A phenylalanine sits among the helices of this site, with leucines and valines for neighbours and several glutamates nearby. It belongs to an HPt domain-containing protein from Cereibacter changlensis, and the sequence here may be just one domain of that protein. The binder is a nanobody, numbered sequentially along its chain. Every structure and every effect on binding below comes from prediction, and none from measurement.

The target: MIEWARVEELRSEVGPENFPEVVALFLEETDAAMAALNPDAGPAKVRQALHFLKGAALNLGLRGVVALCRQEERCATCGSPIPFDFVALTDTYLRSRAELLAGLPDEIPGQIRNSASASSPVISR

The starting nanobody: DVQLVESGGGLVQPGGSLRLSCAASESISHTTSGAWYRQGPGEQRELVAVIFSYDFKLYADSVKGRFTISRDNAKNMVYLLMSNLRPEDTAVYYCNRRKSGPWGQGTQVTVSS

Co-folded model of the target and the binder:
């Protein structure tokens, strides 16, 4: 689930010539954040990772990812001990990543495109 | 047209630190990105770091962990803190929002023993 109006705004902000590299850098950072997201890590480290991921997702237009990050923040504010759903977040991220790359096939380095299935499962770290 | 003026460059030893500053002629909104680029001798201009809305920051792999981009909206400034400098960081550094906009004169950083 992609906010394409935001993707086009990002393209305008950084310029068309820089946009492919900027998207690649975003995805490198979000891939790393997803890989570092560990269900066994303490709540502070999980919150730090979610905050980072939300910031990236807002700027890259990953609307589905933003919604899940915000849901976790609201639950923490209520004091409810609802377990964070790492599977739902990982699935939403991978789908959003694939949808984004499918919309930009000729502008993104092939390395980032080819690693989408290999580099991001939280379980693999 | 927003004018961006770079300063803070100089000659520094390997392992040293510098802070580059970028003054904008108009307010930098939280929806407007600030960016640092650099161009080494005989090379193309390359992206170094970008700061976006909500203070989200991106770095080129070659500088990640060594450079920090930041901004001060009240002072209309964007900064690049460079630490652990290496000879390959020698370049003219430019502040800009997008490549197609006007480029300033830049600020020279020279890392030499």

That phenylalanine is the target's Phe26. At the start, the binder's CDR2 loop meets it with Phe52, Phe56 and Leu58, while framework Lys64 forms a salt bridge with the target's Glu29. The target has a Phe52 and a Leu58 of its own, so keep an eye on the chains.

What happens with S33K in CDR1 and Y54S in CDR2? The variant ranks lower than the starting design. The binder's Ser33 only grazes the target's Glu13, while Tyr54 rests against the target's Leu58. With both replaced, the prediction cannot place the nanobody reliably, so neither edit can be singled out.

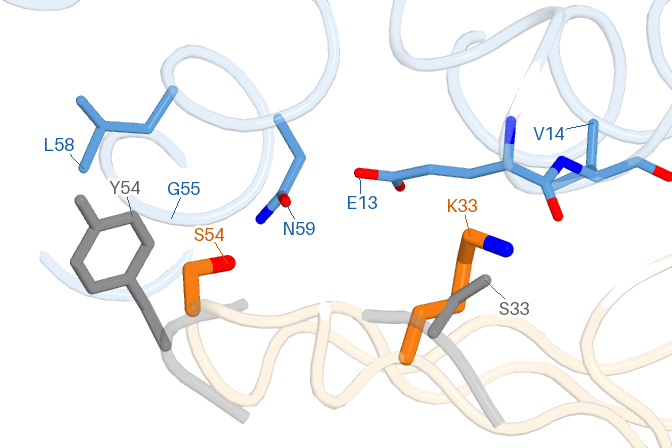
S33K and Y54S laid onto the earlier pose near the target's Glu13, Leu58 and Asn59, with old side chains gray, new ones orange and target residues blue. These views use one predicted model apiece and draw its polar contacts as dashes; only those that persist from model to model count as bonds in the text.

How about S33R together with L58E? This pair is predicted to weaken binding, and no trustworthy pose emerges. The binder's Leu58, in CDR2, normally lies against the target's Leu25, Phe26 and Glu29. A glutamate there would bring negative charge to a greasy patch beside another glutamate, a plausible cost, though Arg33 may also contribute.

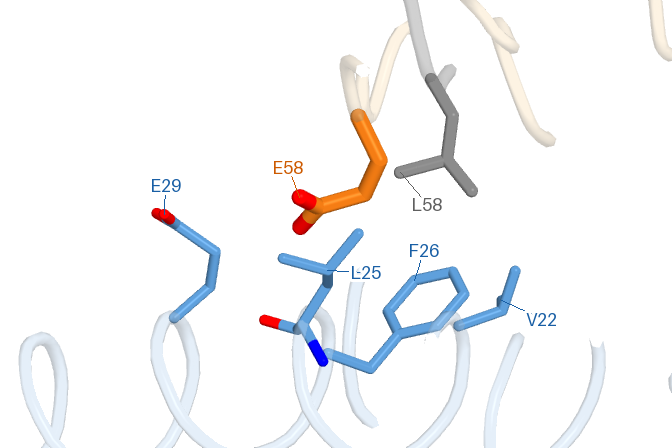
L58E beside the target's Val22, Leu25, Phe26 and Glu29.

What does F56V do alone? The ranking is about the same, and the starting design stays. The binder's Phe56 touches the target's Phe26, Phe52, Gly55 and Ala56. Valine keeps all of these except Ala56, so in this setting a smaller hydrophobic side chain seems to cover enough of the surface.

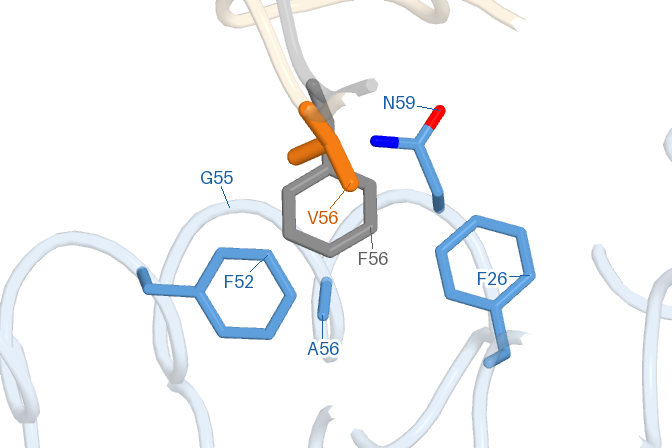
F56V among the target's Phe26, Phe52, Gly55, Ala56 and Asn59.

And R98M, over in CDR3? Predicted affinity increases, making this the best design so far. Arg98 hydrogen-bonds to the target's Ser12 and lies along Glu13 and Val14, whereas Met98 uses its backbone to hydrogen-bond to the target's Asn18. In the framework, Tyr37 loses its hold on Asn18 and Leu47 leaves the target's Glu21. With so much given up, the contacts do not readily explain the gain.

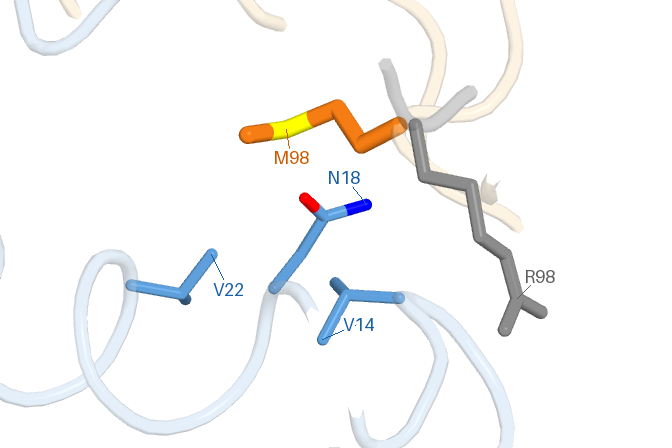
R98M near the target's Val14, Asn18 and Val22, with the old binder laid onto the new pose.

With Met98 in place, how do S33N, F52M and Y54F fare? The calculation disfavors the trio. Beforehand, the binder's Ser33 brushes the target's Glu13 and Val14, its Phe52 sits against Val22 and Phe26, and its Tyr54 meets the target's Leu58. Afterwards the arrangement is too uncertain to read, and the loss cannot be assigned to any one edit.

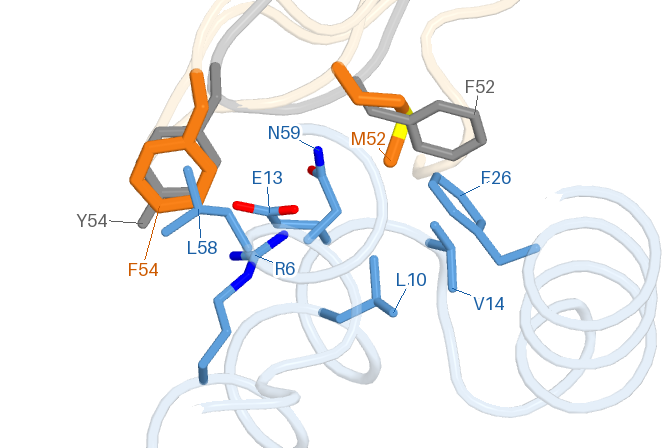
F52M and Y54F with the target's Leu10, Val14, Phe26, Leu58 and Asn59.

What comes of combining S33P, Y59F and K99G? The variant ranks higher, and all three edits carry forward. Pro33 settles against the target's Glu13 and Val14, which serine only skimmed, and its nonpolar ring may suit the valine. At CDR2 position 59, where tyrosine had no lasting contact, phenylalanine makes a backbone-to-backbone hydrogen bond with Ser124 near the target's C-terminus. Gly99 gives up the lysine's faint contacts in CDR3, and Tyr54 now also reaches the target's Asn59. The credit belongs to the set.

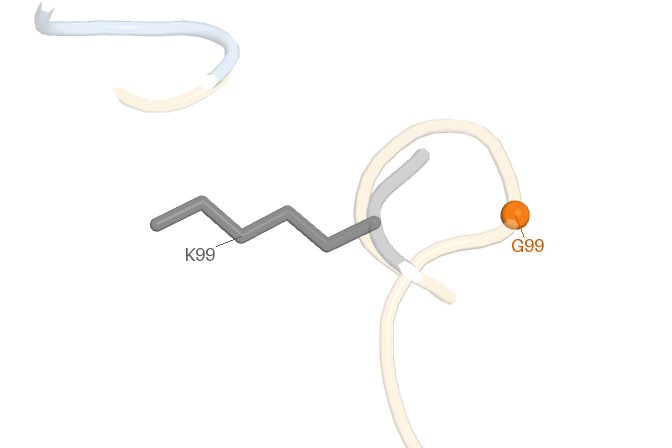
K99G with the old binder laid onto the new pose, and no target residue near enough to draw.

What if Y54M is made on its own? Predicted affinity decreases sharply. In the best design so far, the binder's Tyr54 lies against the target's Arg6, Leu58 and Asn59, a mix of polar and nonpolar neighbours. Methionine has neither the ring nor the hydroxyl, and the model finds no convincing way to dock the variant.

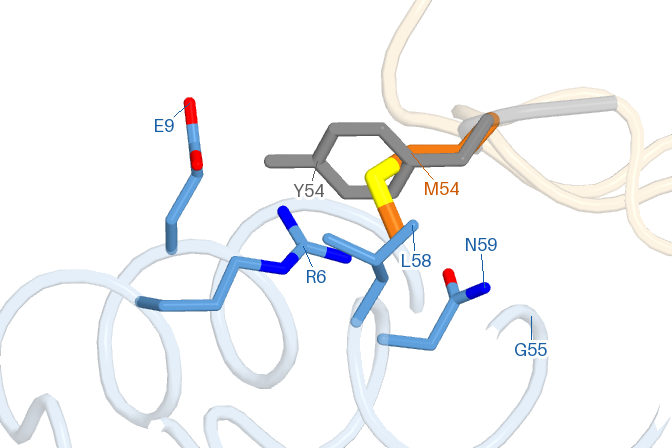
Y54M laid onto the earlier pose, near the target's Arg6, Leu58 and Asn59.

And Y54S, this time unaccompanied? It ranks far lower, again without a dependable pose. Serine keeps a hydroxyl but holds it close to the backbone, perhaps too far from the target residues that tyrosine reaches. Simply being polar is apparently not enough here.

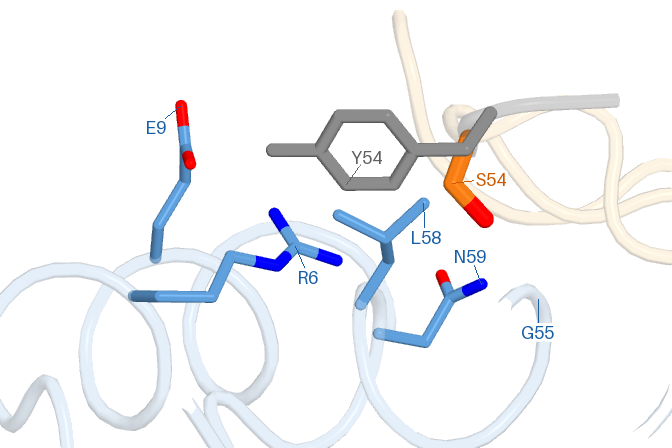
Y54S laid onto the earlier pose, near the target's Arg6, Leu58 and Asn59.

What does T31I do in CDR1? It is predicted to weaken binding greatly. The binder's Thr31 rests against the target's Glu13 and hydrogen-bonds to it. Isoleucine cannot make that side-chain bond and keeps no stable contact, and the nanobody adopts a different pose. The bond may help to position this particular design.

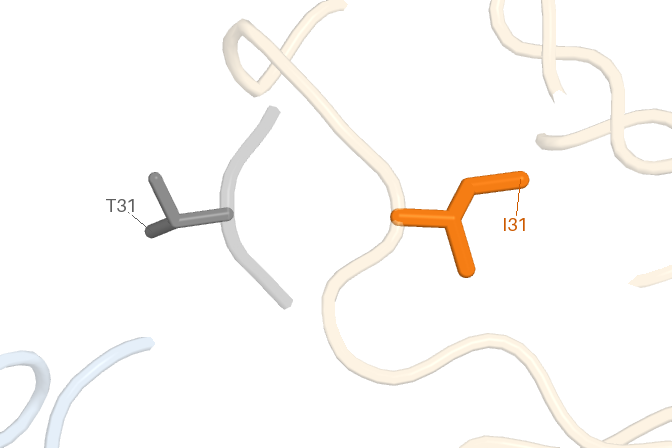
T31I with the old binder laid onto the new pose, and no target residue within drawing range.

How does L58Y compare? Predicted affinity is essentially unchanged, so leucine stays. In this design the binder's Leu58 touches the target's Leu25, Glu29 and Phe52, and tyrosine keeps only Leu25. The pose shifts, bringing the binder's Phe56 against Glu29 and giving Met98 a backbone hydrogen bond to Asn18. The gains and losses may roughly cancel.

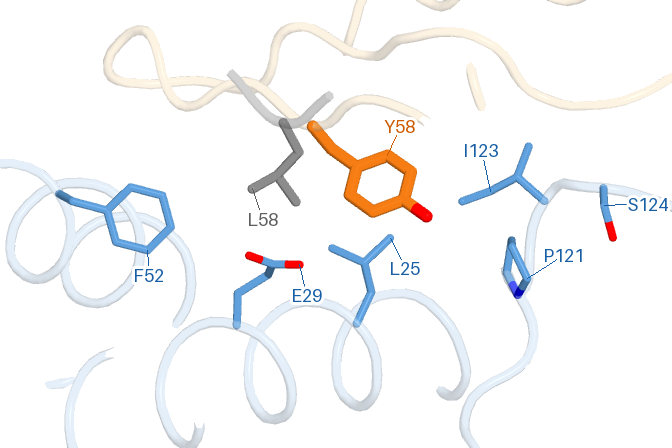
L58Y with the target's Leu25, Glu29, Phe52, Pro121, Ile123 and Ser124.

What about T32D paired with F52M? The calculation favors this variant, which becomes the best design so far. The binder's Phe52 is touching just the target's Phe26 by now, while methionine reaches Val14 as well, perhaps because a flexible chain adapts to that hydrophobic surface. Asp32 in CDR1 drops threonine's marginal contact with the target's Glu13. As the pose shifts, Thr31 and Ser53 also loosen from Glu13, and Tyr54 leaves Asn59. F52M was part of a lower-ranked variant earlier, so its value may depend on its company.

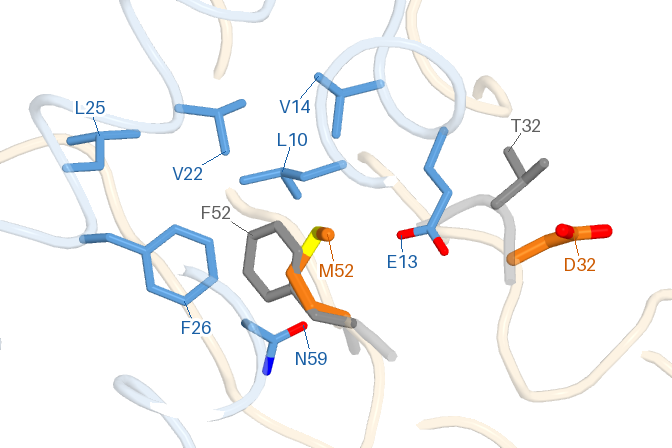
F52M and T32D with the target's Glu13, Val14, Val22, Leu25 and Phe26.

Where do T31E and L58V lead? The variant ranks much lower. Glu31 skims the target's Glu13 just as threonine does, and Val58 keeps leucine's partners, the target's Leu25 and Phe26. The contacts therefore offer little explanation. Repulsion between the glutamates is possible, as is a looser fit for the shorter valine.

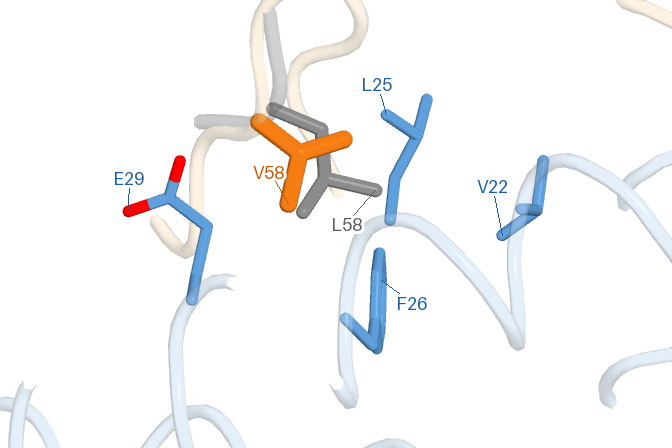
L58V beside the target's Val22, Leu25, Phe26 and Glu29.

What does Y54D bring? It is predicted to strengthen binding, and it is kept. The binder's Tyr54, now touching only the target's Leu58, gives way to an aspartate that hydrogen-bonds to the target's Asn59. A carboxylate is a good acceptor for an asparagine amide, and may offer a match that serine and methionine do not. Those were tried before the pose shifted, however, when tyrosine had more contacts to lose.

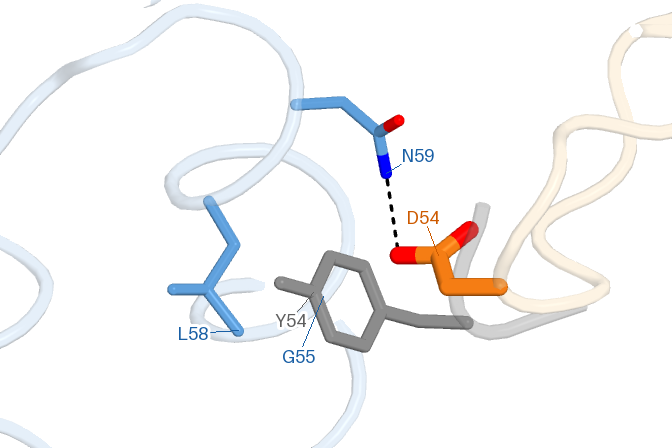
Y54D beside the target's Gly55, Leu58 and Asn59.

With Asp54 in place, what is the effect of F56L? The calculation strongly disfavors it. Yet leucine touches the same target residues as the ring: Phe26, Phe52, Gly55 and Ala56. Framework Leu47 even gains contacts with the target's Val22 and Leu25 and a backbone hydrogen bond to Glu21. These changes do not account for the drop. Since valine was tolerated in the starting design, any preference for phenylalanine probably depends on exact shape and the surrounding pose.

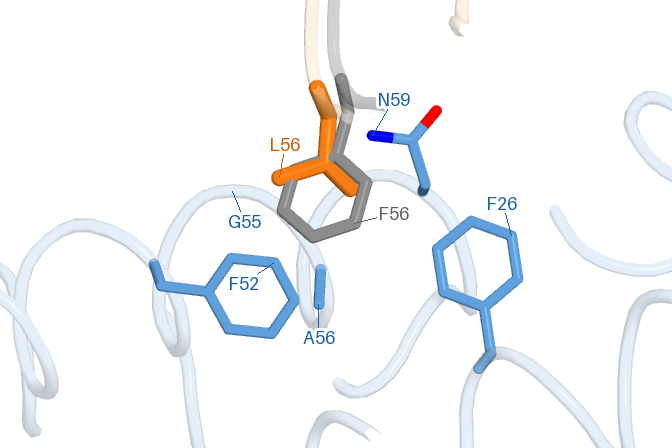
F56L among the target's Phe26, Phe52, Gly55, Ala56 and Asn59.

How do T31S, M52L and L58V work together? Predicted affinity decreases by a wide margin. Ser31 loses threonine's light touch on the target's Glu13. Leu52 keeps the target's Phe26 and adds Asn59, Val58 adds Glu29 to Leu25 and Phe26, and Leu47 picks up Leu25. Extra contacts need not mean a better fit. Both variants containing L58V rank far lower, which casts suspicion on it, but both also alter position 31.

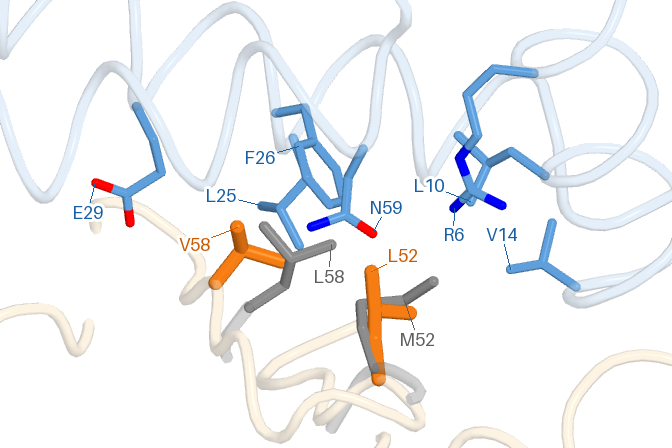
M52L and L58V with the target's Val14, Leu25, Phe26, Glu29 and Asn59.

What happens with L58F? It ranks far below the best design so far. The binder's Leu58 lies against the target's Leu25 and Phe26, and with phenylalanine there the prediction cannot settle on a complex. The ring may be awkward to accommodate, although tyrosine was neutral in an earlier design, so size alone is an incomplete explanation.

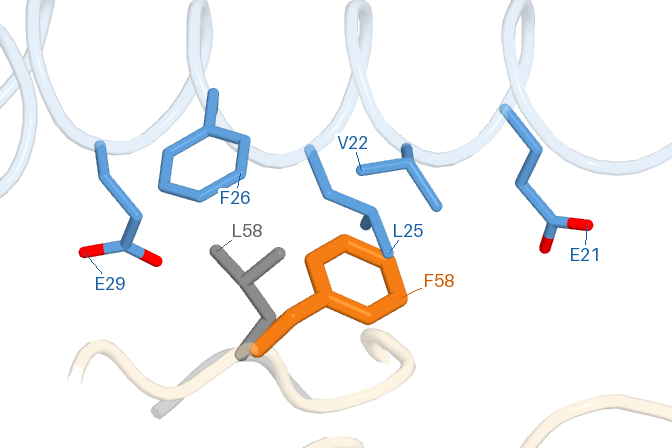
L58F laid onto the earlier pose, near the target's Val22, Leu25, Phe26 and Glu29.

The best design overall is the variant that introduces Y54D. It carries T32D, S33P, F52M, Y54D, Y59F, R98M and K99G, ranks far higher than the start, and has a confidently predicted interface.

Its sequence: DVQLVESGGGLVQPGGSLRLSCAASESISHTDPGAWYRQGPGEQRELVAVIMSDDFKLFADSVKGRFTISRDNAKNMVYLLMSNLRPEDTAVYYCNRMGSGPWGQGTQVTVSS

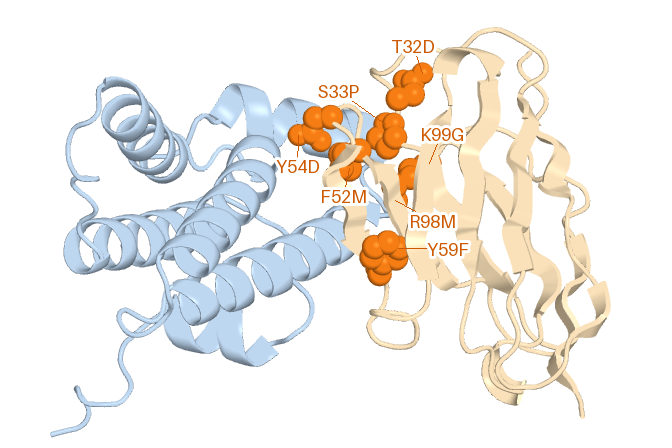
The whole final complex, with the target pale blue, the binder pale orange and the side chains that differ from the start as orange spheres.

The predictions favor a binder that surrounds the target's Phe26 with hydrophobic CDR2 side chains: Met52, Phe56 reaching across to the target's Phe52, Gly55 and Ala56, and Leu58 also covering Leu25. Beside this core, they favor aspartate at binder position 54 as a hydrogen-bond partner for the target's Asn59. Met98 lies against the target's Val14 and Asn18, and Pro33, which arrives with other edits, meets Glu13. In the framework, Leu47 touches the target's Glu21 and Lys64 pairs with Glu29, while Asp61 sits near the like-charged Glu28, though no variant tests these three.

The single edits to avoid, in the designs where they are tried, are methionine or serine at binder position 54, isoleucine at 31, leucine at 56 and phenylalanine at 58. Valine or glutamate at 58 and a positive charge at 33 are suspect only from combinations. Around Phe26, the calculation favors particular hydrophobic shapes, and even a conservative swap can be costly.